Scientist: Our target is a nucleotidyltransferase domain-containing protein from Vulcanisaeta, possibly just one domain of it. The site spans a helical stretch and a neighbouring strand, and the binder is a nanobody.

Target: MNIEEVILEATKIVTPSPEEKVKVMNVANDILKLLTSELLKRNYRNFDVTIQGSVAKDTWLPGDRDIDIFIVLSRDYFNMIKDGSIINDLIGIAVENNINWNIKYAQHPYIQFLIDDFEIDVVPCIRINLVRNH

Starting nanobody: QVQLVESGGGLVQAGGSLRLSCAASGFTSPIIEMAWYRQAPGKEREWVAAIAVVLGITKYADSVKGRFTISRDNAKNTVYLQMNSLKPEDTAVYYCYVLSVREYWGQGTQVTVSA

Modelled complex:
């Protein structure tokens, strides 16, 4: 269950148009690719970047521009999450790519990218390895 | 113990200036961001300005761009808000905000801008 440790669900279900679905998924996939390549350039290893929440479950509402992306990191990165190093690297990625951003807080700090009318929450987290017989 | 100590508020005439300070102490984890928020009577608290501490990047709400400047003294963990060309609509309680492993809020300092 390495990628599924955090799943966000939408509270409302409405069917968006096919064109809206394609646009949302293109933005999400573009950010996923960007984060993956930029983190590799910064010598991150043993991580996955995954799209979560209503976009991943196809349960989002028309006009809903909230995209949730999780950076699932191995436990080796715990101190870098705790000391804010990963958040600072994400700020650097946004700056280098001319992406507007905000720093946000819920239970942990995260970054929000603002692209056109999309709000993309980018949340670092630690992979929880649920061992199931190996 | 984490402490945020705000100062520099007061009464000023429109067109005047004030400088707010927030001294942050007692942090055991690195600070990610320092910011100022404000809340006018009967209104929701709104973001005013922020500085991303490591890269030194500053950001401003549209309503204060060109009039306010956020800055930081790296040696003292003190954030400042220089407020110039003050308007009556800038009247509010101004709150210091610091983000580390969690968020911290100051007690607030009153700024009153008279016509």
């Amino acid at each position: 269950m390495n990628i599924e440790e955090v799943i966000l669900e939408a509270t409302k279900i409405v069917t968006p148009s096919p064109e809206e679905k394609v646009k949302v998924m293109n933005v999400a996939n573009d950010i996923l690719k960007l984060l993956t390549s930029e983190l590799l350039k910064r010598n991150y290893r043993n991580f996955d970047v995954t799209i979560q929440g209503s976009v991943a479950k196809d349960t989002w509402l028309p006009g809903d521009r909230d995209i949730d992306i999780f950076i699932v990191l191995s436990r080796d990165y715990f101190n870098m999450i705790k000391d804010g190093s990963i958040i600072n690297d994400l700020i650097g990625i946004a700056v280098e790519n001319n992406i507007n951003w905000n720093i946000k807080y819920a239970q942990h700090p995260y970054i929000q990218f603002l692209i056109d009318d999309f709000e993309i929450d980018v949340v670092p987290c630690i992979r929880i390895n649920l061992v199931r017989n190996h | 113990q984490v402490q945020l100590v705000e100062s520099g508020g007061g009464l000023v005439q429109a067109g005047g200036s004030l400088r707010l300070s927030c001294a942050a102490s007692g942090f055991t984890s690195p600070i990610i961001e320092m910011a100022w928020y404000r809340q006018a009577p009967g209104k929701e608290r709104e973001w005013v300005a922020a500085i991303a501490v490591v890269l030194g990047i500053t950001k401003y709400a549209d309503s204060v761009k060109g009039r306010f400047t956020i800055s930081r003294d790296n040696a003292k963990n003190t954030v400042y808000l220089q407020m110039n060309s003050l308007k009556p609509e800038d009247t509010a309680v101004y709150y210091c905000y610091v983000l580390s492993v969690r968020e911290y809020w100051g007690q607030g300092t009153q700024v009153t801008v008279s016509a």

Colleague: Every structure and verdict on binding here comes from prediction, not measurement. Numbering runs sequentially along each chain, with no antibody scheme. Each variant is compared with the parent sequence, meaning the best design so far.

Scientist: Binder E33, in CDR1, rests against target I103. Does E33->I strengthen or weaken the complex?

Colleague: It is predicted to do neither, so the parent sequence stays. I33 touches target W101 as well as I103. Binder I57 shifts from W101 to target V95, binder K59 gains a hydrogen bond to target N100, and binder I32 loses target P109. The gains and losses may cancel.

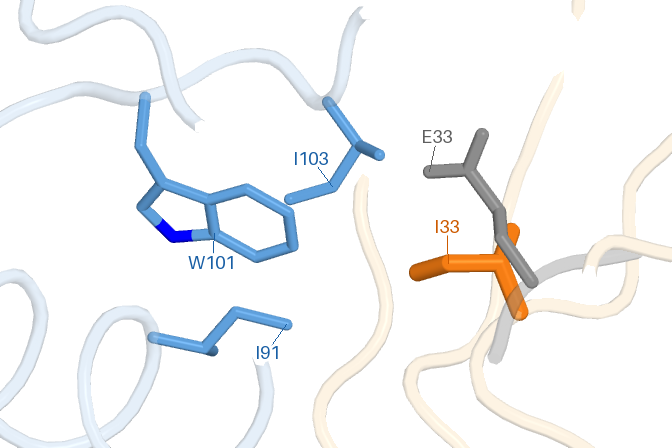
E33->I near target I91, W101 and I103, with the old side chain gray, the new one orange and target residues blue. The close-ups each come from a single predicted structure, whose polar contacts are dashed; the text counts only contacts that most of the models share.

Scientist: Binder L99, in CDR3, contacts target I103, Y105 and P109. Evaluate the effect of L99->I on affinity.

Colleague: Predicted affinity increases, and I99 enters the parent sequence. It keeps I103 and P109 but leaves Y105, which binder R102 now only grazes. Those losses don't explain the gain, though isoleucine's branching close to the backbone may fit better here.

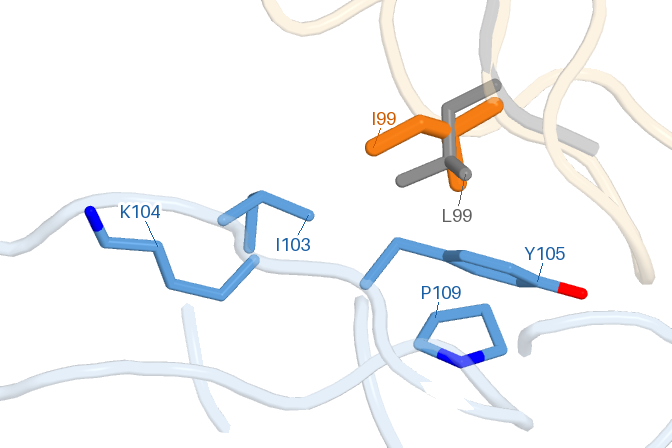
L99->I beside target I103, K104, Y105 and P109.

Scientist: Binder K59, in CDR2, lies against target W101 and hydrogen-bonds to its backbone. Could you help me understand how K59->W affects recognition?

Colleague: Predicted recognition suffers badly, and the variant has no dependable pose. Tryptophan probably cannot reproduce the reach of lysine's flexible chain and terminal amine to that backbone.

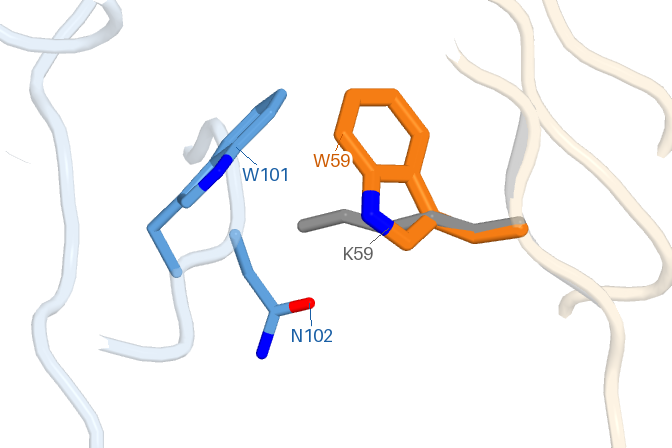
K59->W laid onto the parent's pose, with target W101 and N102.

Scientist: Binder I57, also in CDR2, touches target W101. Does I57->A strengthen or weaken the complex?

Colleague: It greatly weakens the modelled complex. A57 only brushes target V95 and W101. Binder K59 gains a hydrogen bond to target N102, and binder I99 and V101 pick up target Y105 and D83 respectively, but these apparently cannot replace the lost hydrophobic bulk.

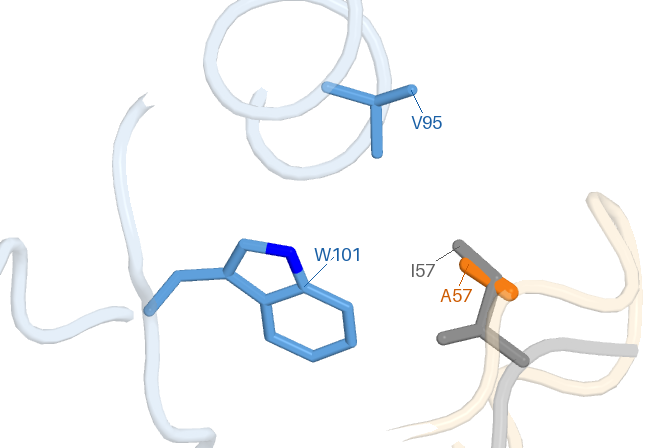
I57->A beside target V95 and W101.

Scientist: Binder S29 in CDR1 grazes target K82, and I57 contacts target W101. In CDR3, V101 meets target K82 and R102 grazes target Y105. Evaluate the effect of S29->F + I57->P + V101->A + R102->G on affinity.

Colleague: Computed affinity decreases sharply, and no reliable binding arrangement emerges. Proline and glycine could disturb the loops, while alanine offers less packing surface, but no single mutation can be blamed.

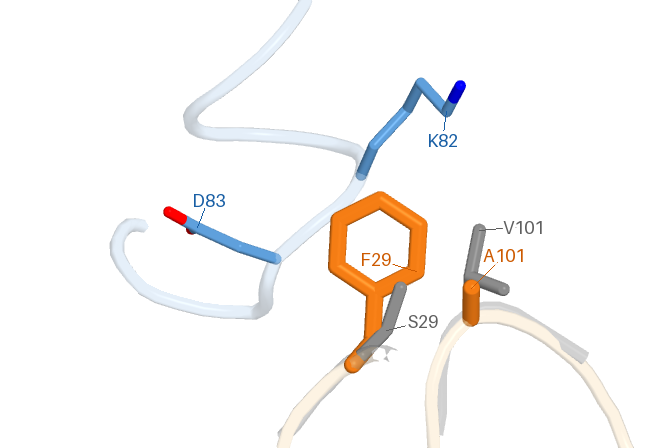
S29->F + V101->A from this variant, laid onto the parent's pose near target K82 and D83.

Scientist: Back to binder K59 and its hold on target W101, through packing and the backbone hydrogen bond. I wonder what K59->F does to recognition.

Colleague: Recognition is expected to suffer severely, with the nanobody's placement left uncertain. Phenylalanine's side chain cannot donate a hydrogen bond, and offering W101 an aromatic partner seems to be no substitute.

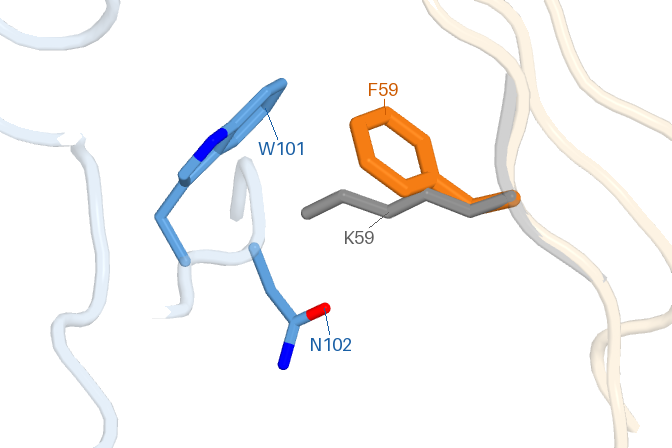
K59->F superposed on the parent's pose, with target W101 and N102.

Scientist: Binder I32, in CDR1, sits against target G84, I87 and P109. Does I32->N strengthen or weaken the complex?

Colleague: It weakens it greatly in the prediction, leaving no trustworthy pose. That patch is largely nonpolar, so an amide would probably give up water without finding good hydrogen-bond partners.

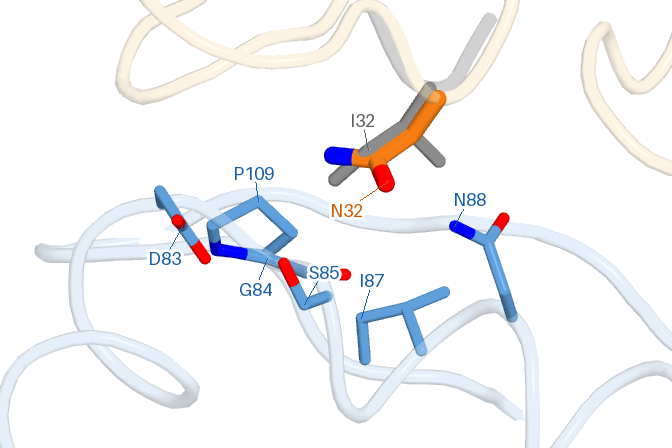
I32->N among target D83, G84, S85, I87, N88 and P109.

Scientist: Binder I57 still leans on target W101. What does I57->S do to affinity?

Colleague: Predicted affinity falls steeply, and contacts cannot be assigned with confidence. Serine is small and polar. Taken with the alanine result, this suggests the position needs a more substantial nonpolar side chain.

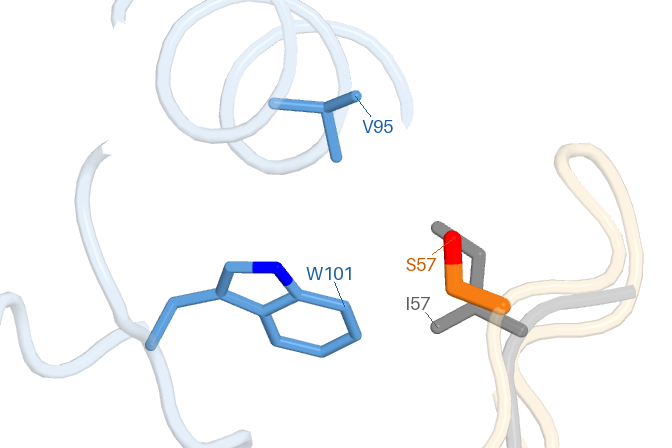
I57->S beside target V95 and W101.

Scientist: K59->D puts an acid where the binder's lysine bonds to the backbone of target W101. How does recognition fare?

Colleague: Modelled recognition suffers heavily, with no convincing pose. Aspartate is short and cannot donate to a backbone carbonyl. Since both aromatics also fare poorly, lysine's combination of length and a donor tip is probably what counts.

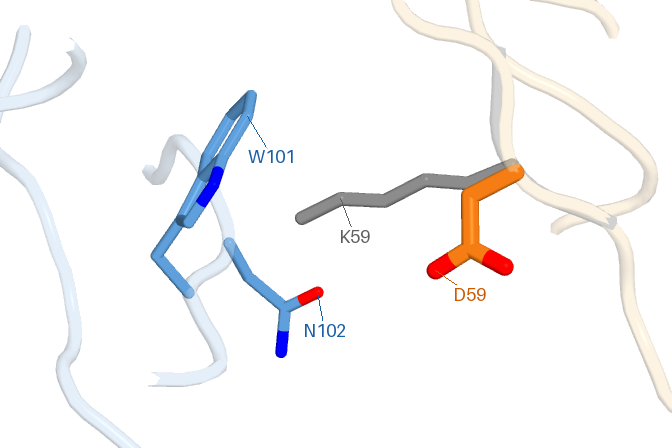
K59->D laid onto the parent's pose, with target W101 and N102.

Scientist: In the binder's CDR1, S29 skims target K82, I32 meets target G84, I87 and P109, and E33 touches target I103. In CDR2, L55 contacts target I91. Does S29->R + I32->T + E33->D + L55->E strengthen or weaken the complex?

Colleague: The predicted complex is far weaker and its geometry unreliable. Making binder positions 32 and 55 more polar opposite hydrophobic residues is a plausible cause, though the mutations' effects cannot be separated. The parent sequence still carries only L99->I.

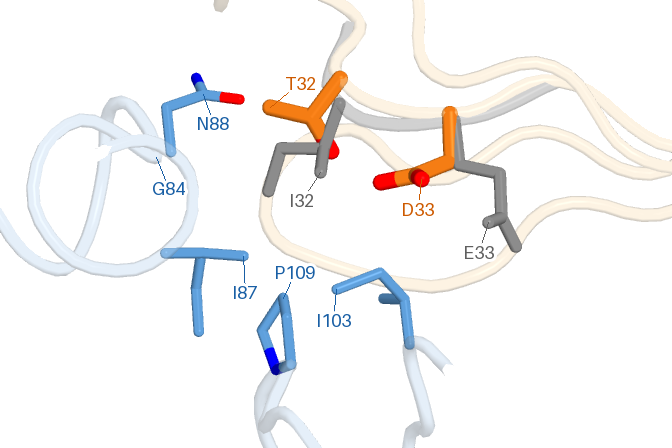
I32->T + E33->D from this variant, laid onto the parent's pose near target G84, I87, N88, I103 and P109.

Scientist: Binder S29 hardly reaches target K82. Evaluate the effect of S29->Y alone on affinity.

Colleague: Predicted affinity increases, and Y29 joins the parent sequence. It makes real contact with K82, probably because the ring can lie along the lysine's hydrocarbon chain. Phenylalanine and arginine appear here only alongside other mutations, so we cannot say tyrosine is uniquely suitable.

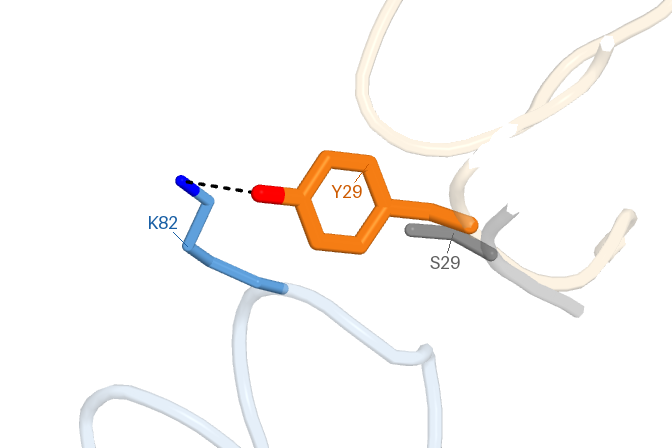
S29->Y beside target K82.

Scientist: Binder E33 remains against target I103. Could you help me understand the effect of E33->L on recognition?

Colleague: Predicted recognition looks essentially the same, so the parent sequence keeps E33. Like isoleucine, leucine touches target W101 and I103. Again binder I57 trades W101 for target V95, and binder K59 gains a hydrogen bond to target N100. A hydrophobic residue here seems to redistribute contacts with little net benefit by itself.

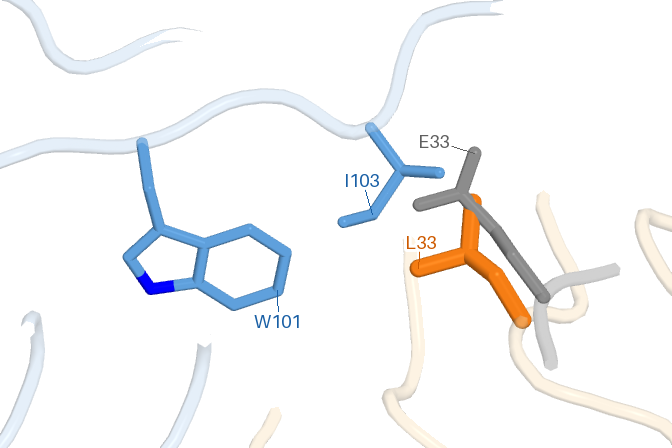
E33->L beside target W101 and I103.

Scientist: Binder E33 touches target I103, V54 in CDR2 meets target N88, I57 contacts target W101, and R102 grazes target Y105. Does E33->L + V54->K + I57->V + R102->S strengthen or weaken the complex?

Colleague: It strengthens the modelled complex, and all four mutations are carried forward. Binder L33 contacts target W101 and I103, K54 keeps target N88, and V57 sits on target V95. Binder S102 both touches and hydrogen-bonds to target Y105. Elsewhere, binder A52 now meets target I91 and W101, and binder K59 bonds to target N100.

Valine may preserve the branched nonpolar bulk that alanine and serine lack at position 57, while a small hydroxyl group at 102 may suit Y105. E33->L is neutral alone, so the gain presumably needs at least one of the other mutations, but none is isolated.

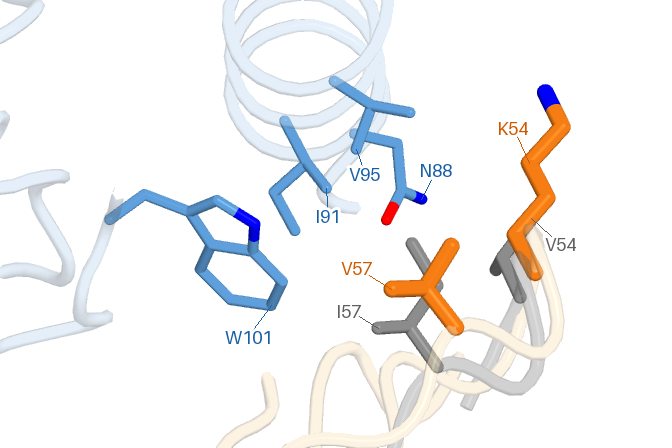
I57->V + V54->K from this variant, near target N88, I91, V95 and W101.

Scientist: Binder P30, in CDR1, rests on target D83. Evaluate the effect of P30->V on affinity.

Colleague: Computed affinity decreases, so P30 stays. Valine makes only glancing contact with D83. Proline's ring may both supply the contact and hold the loop in a suitable shape.

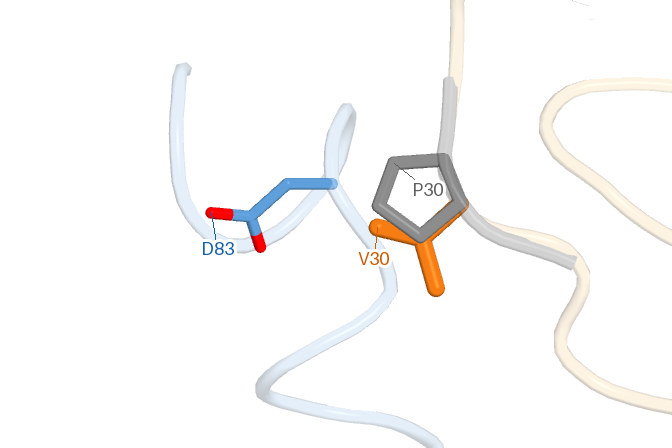
P30->V beside target D83.

Scientist: Binder I32 nestles among target G84, I87 and P109. I wonder how I32->F affects recognition.

Colleague: Predicted recognition suffers greatly, and no pose can be trusted. The ring is probably too large for the space. Together with the asparagine result, this suggests that the patch selects for shape as well as nonpolar character.

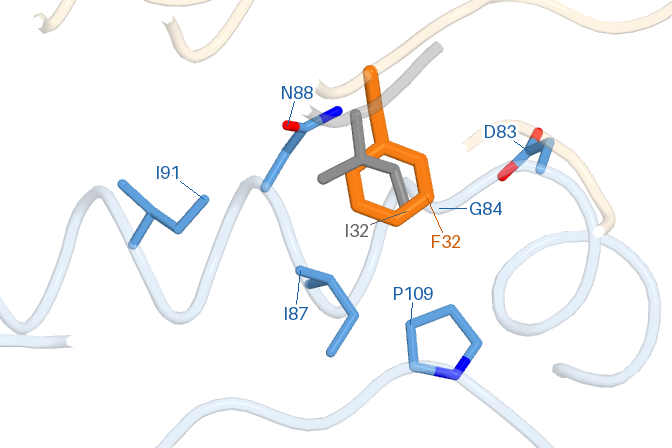
I32->F among target D83, G84, I87, N88, I91 and P109.

Scientist: Which design is best overall?

Colleague: The one carrying S29->Y + E33->L + V54->K + I57->V + L99->I + R102->S. Its predicted binding is far better than the starting nanobody's, and its interface is modelled with confidence.

Final nanobody: QVQLVESGGGLVQAGGSLRLSCAASGFTYPIILMAWYRQAPGKEREWVAAIAVKLGVTKYADSVKGRFTISRDNAKNTVYLQMNSLKPEDTAVYYCYVISVSEYWGQGTQVTVSA

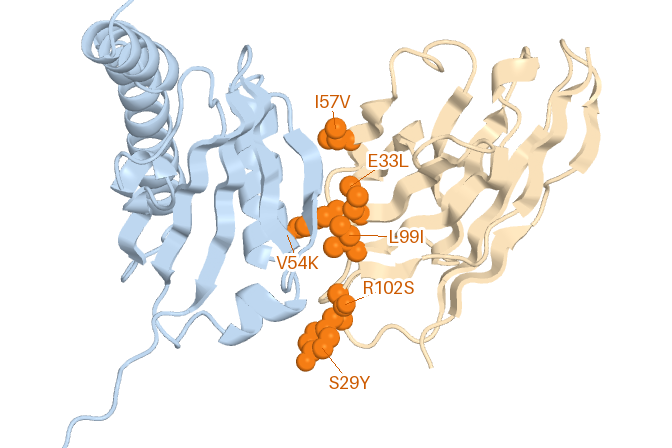
The whole final complex, with the target pale blue, the binder pale orange and side chains that differ from the start as orange spheres.

Scientist: So what does this target want from a binder?

Colleague: The predictions favor medium-sized aliphatic side chains over its nonpolar surface. Binder I32 fits target G84, I87 and P109, and isoleucine is preferred to leucine at binder position 99, against target I103 and P109. Binder position 57 suits valine or isoleucine near target V95 and W101. Binder L55 and A52 cover target I91, though neither is varied alone, while position 33 accepts glutamate, isoleucine or leucine.

Around that core, they favor binder K59 reaching target N100 and the W101 backbone, binder P30 against target D83, and binder Y29 against target K82, with which it also forms a hydrogen bond in the final model. Binder S102 and E103 meet target Y105, and binder K54 meets target N88, although S102 and K54 are supported only as part of a combination.

The changes they disfavor in the binder are an amide or a bulky ring at 32, alanine or serine at 57, an aromatic or acidic residue at 59, and valine in place of proline at 30.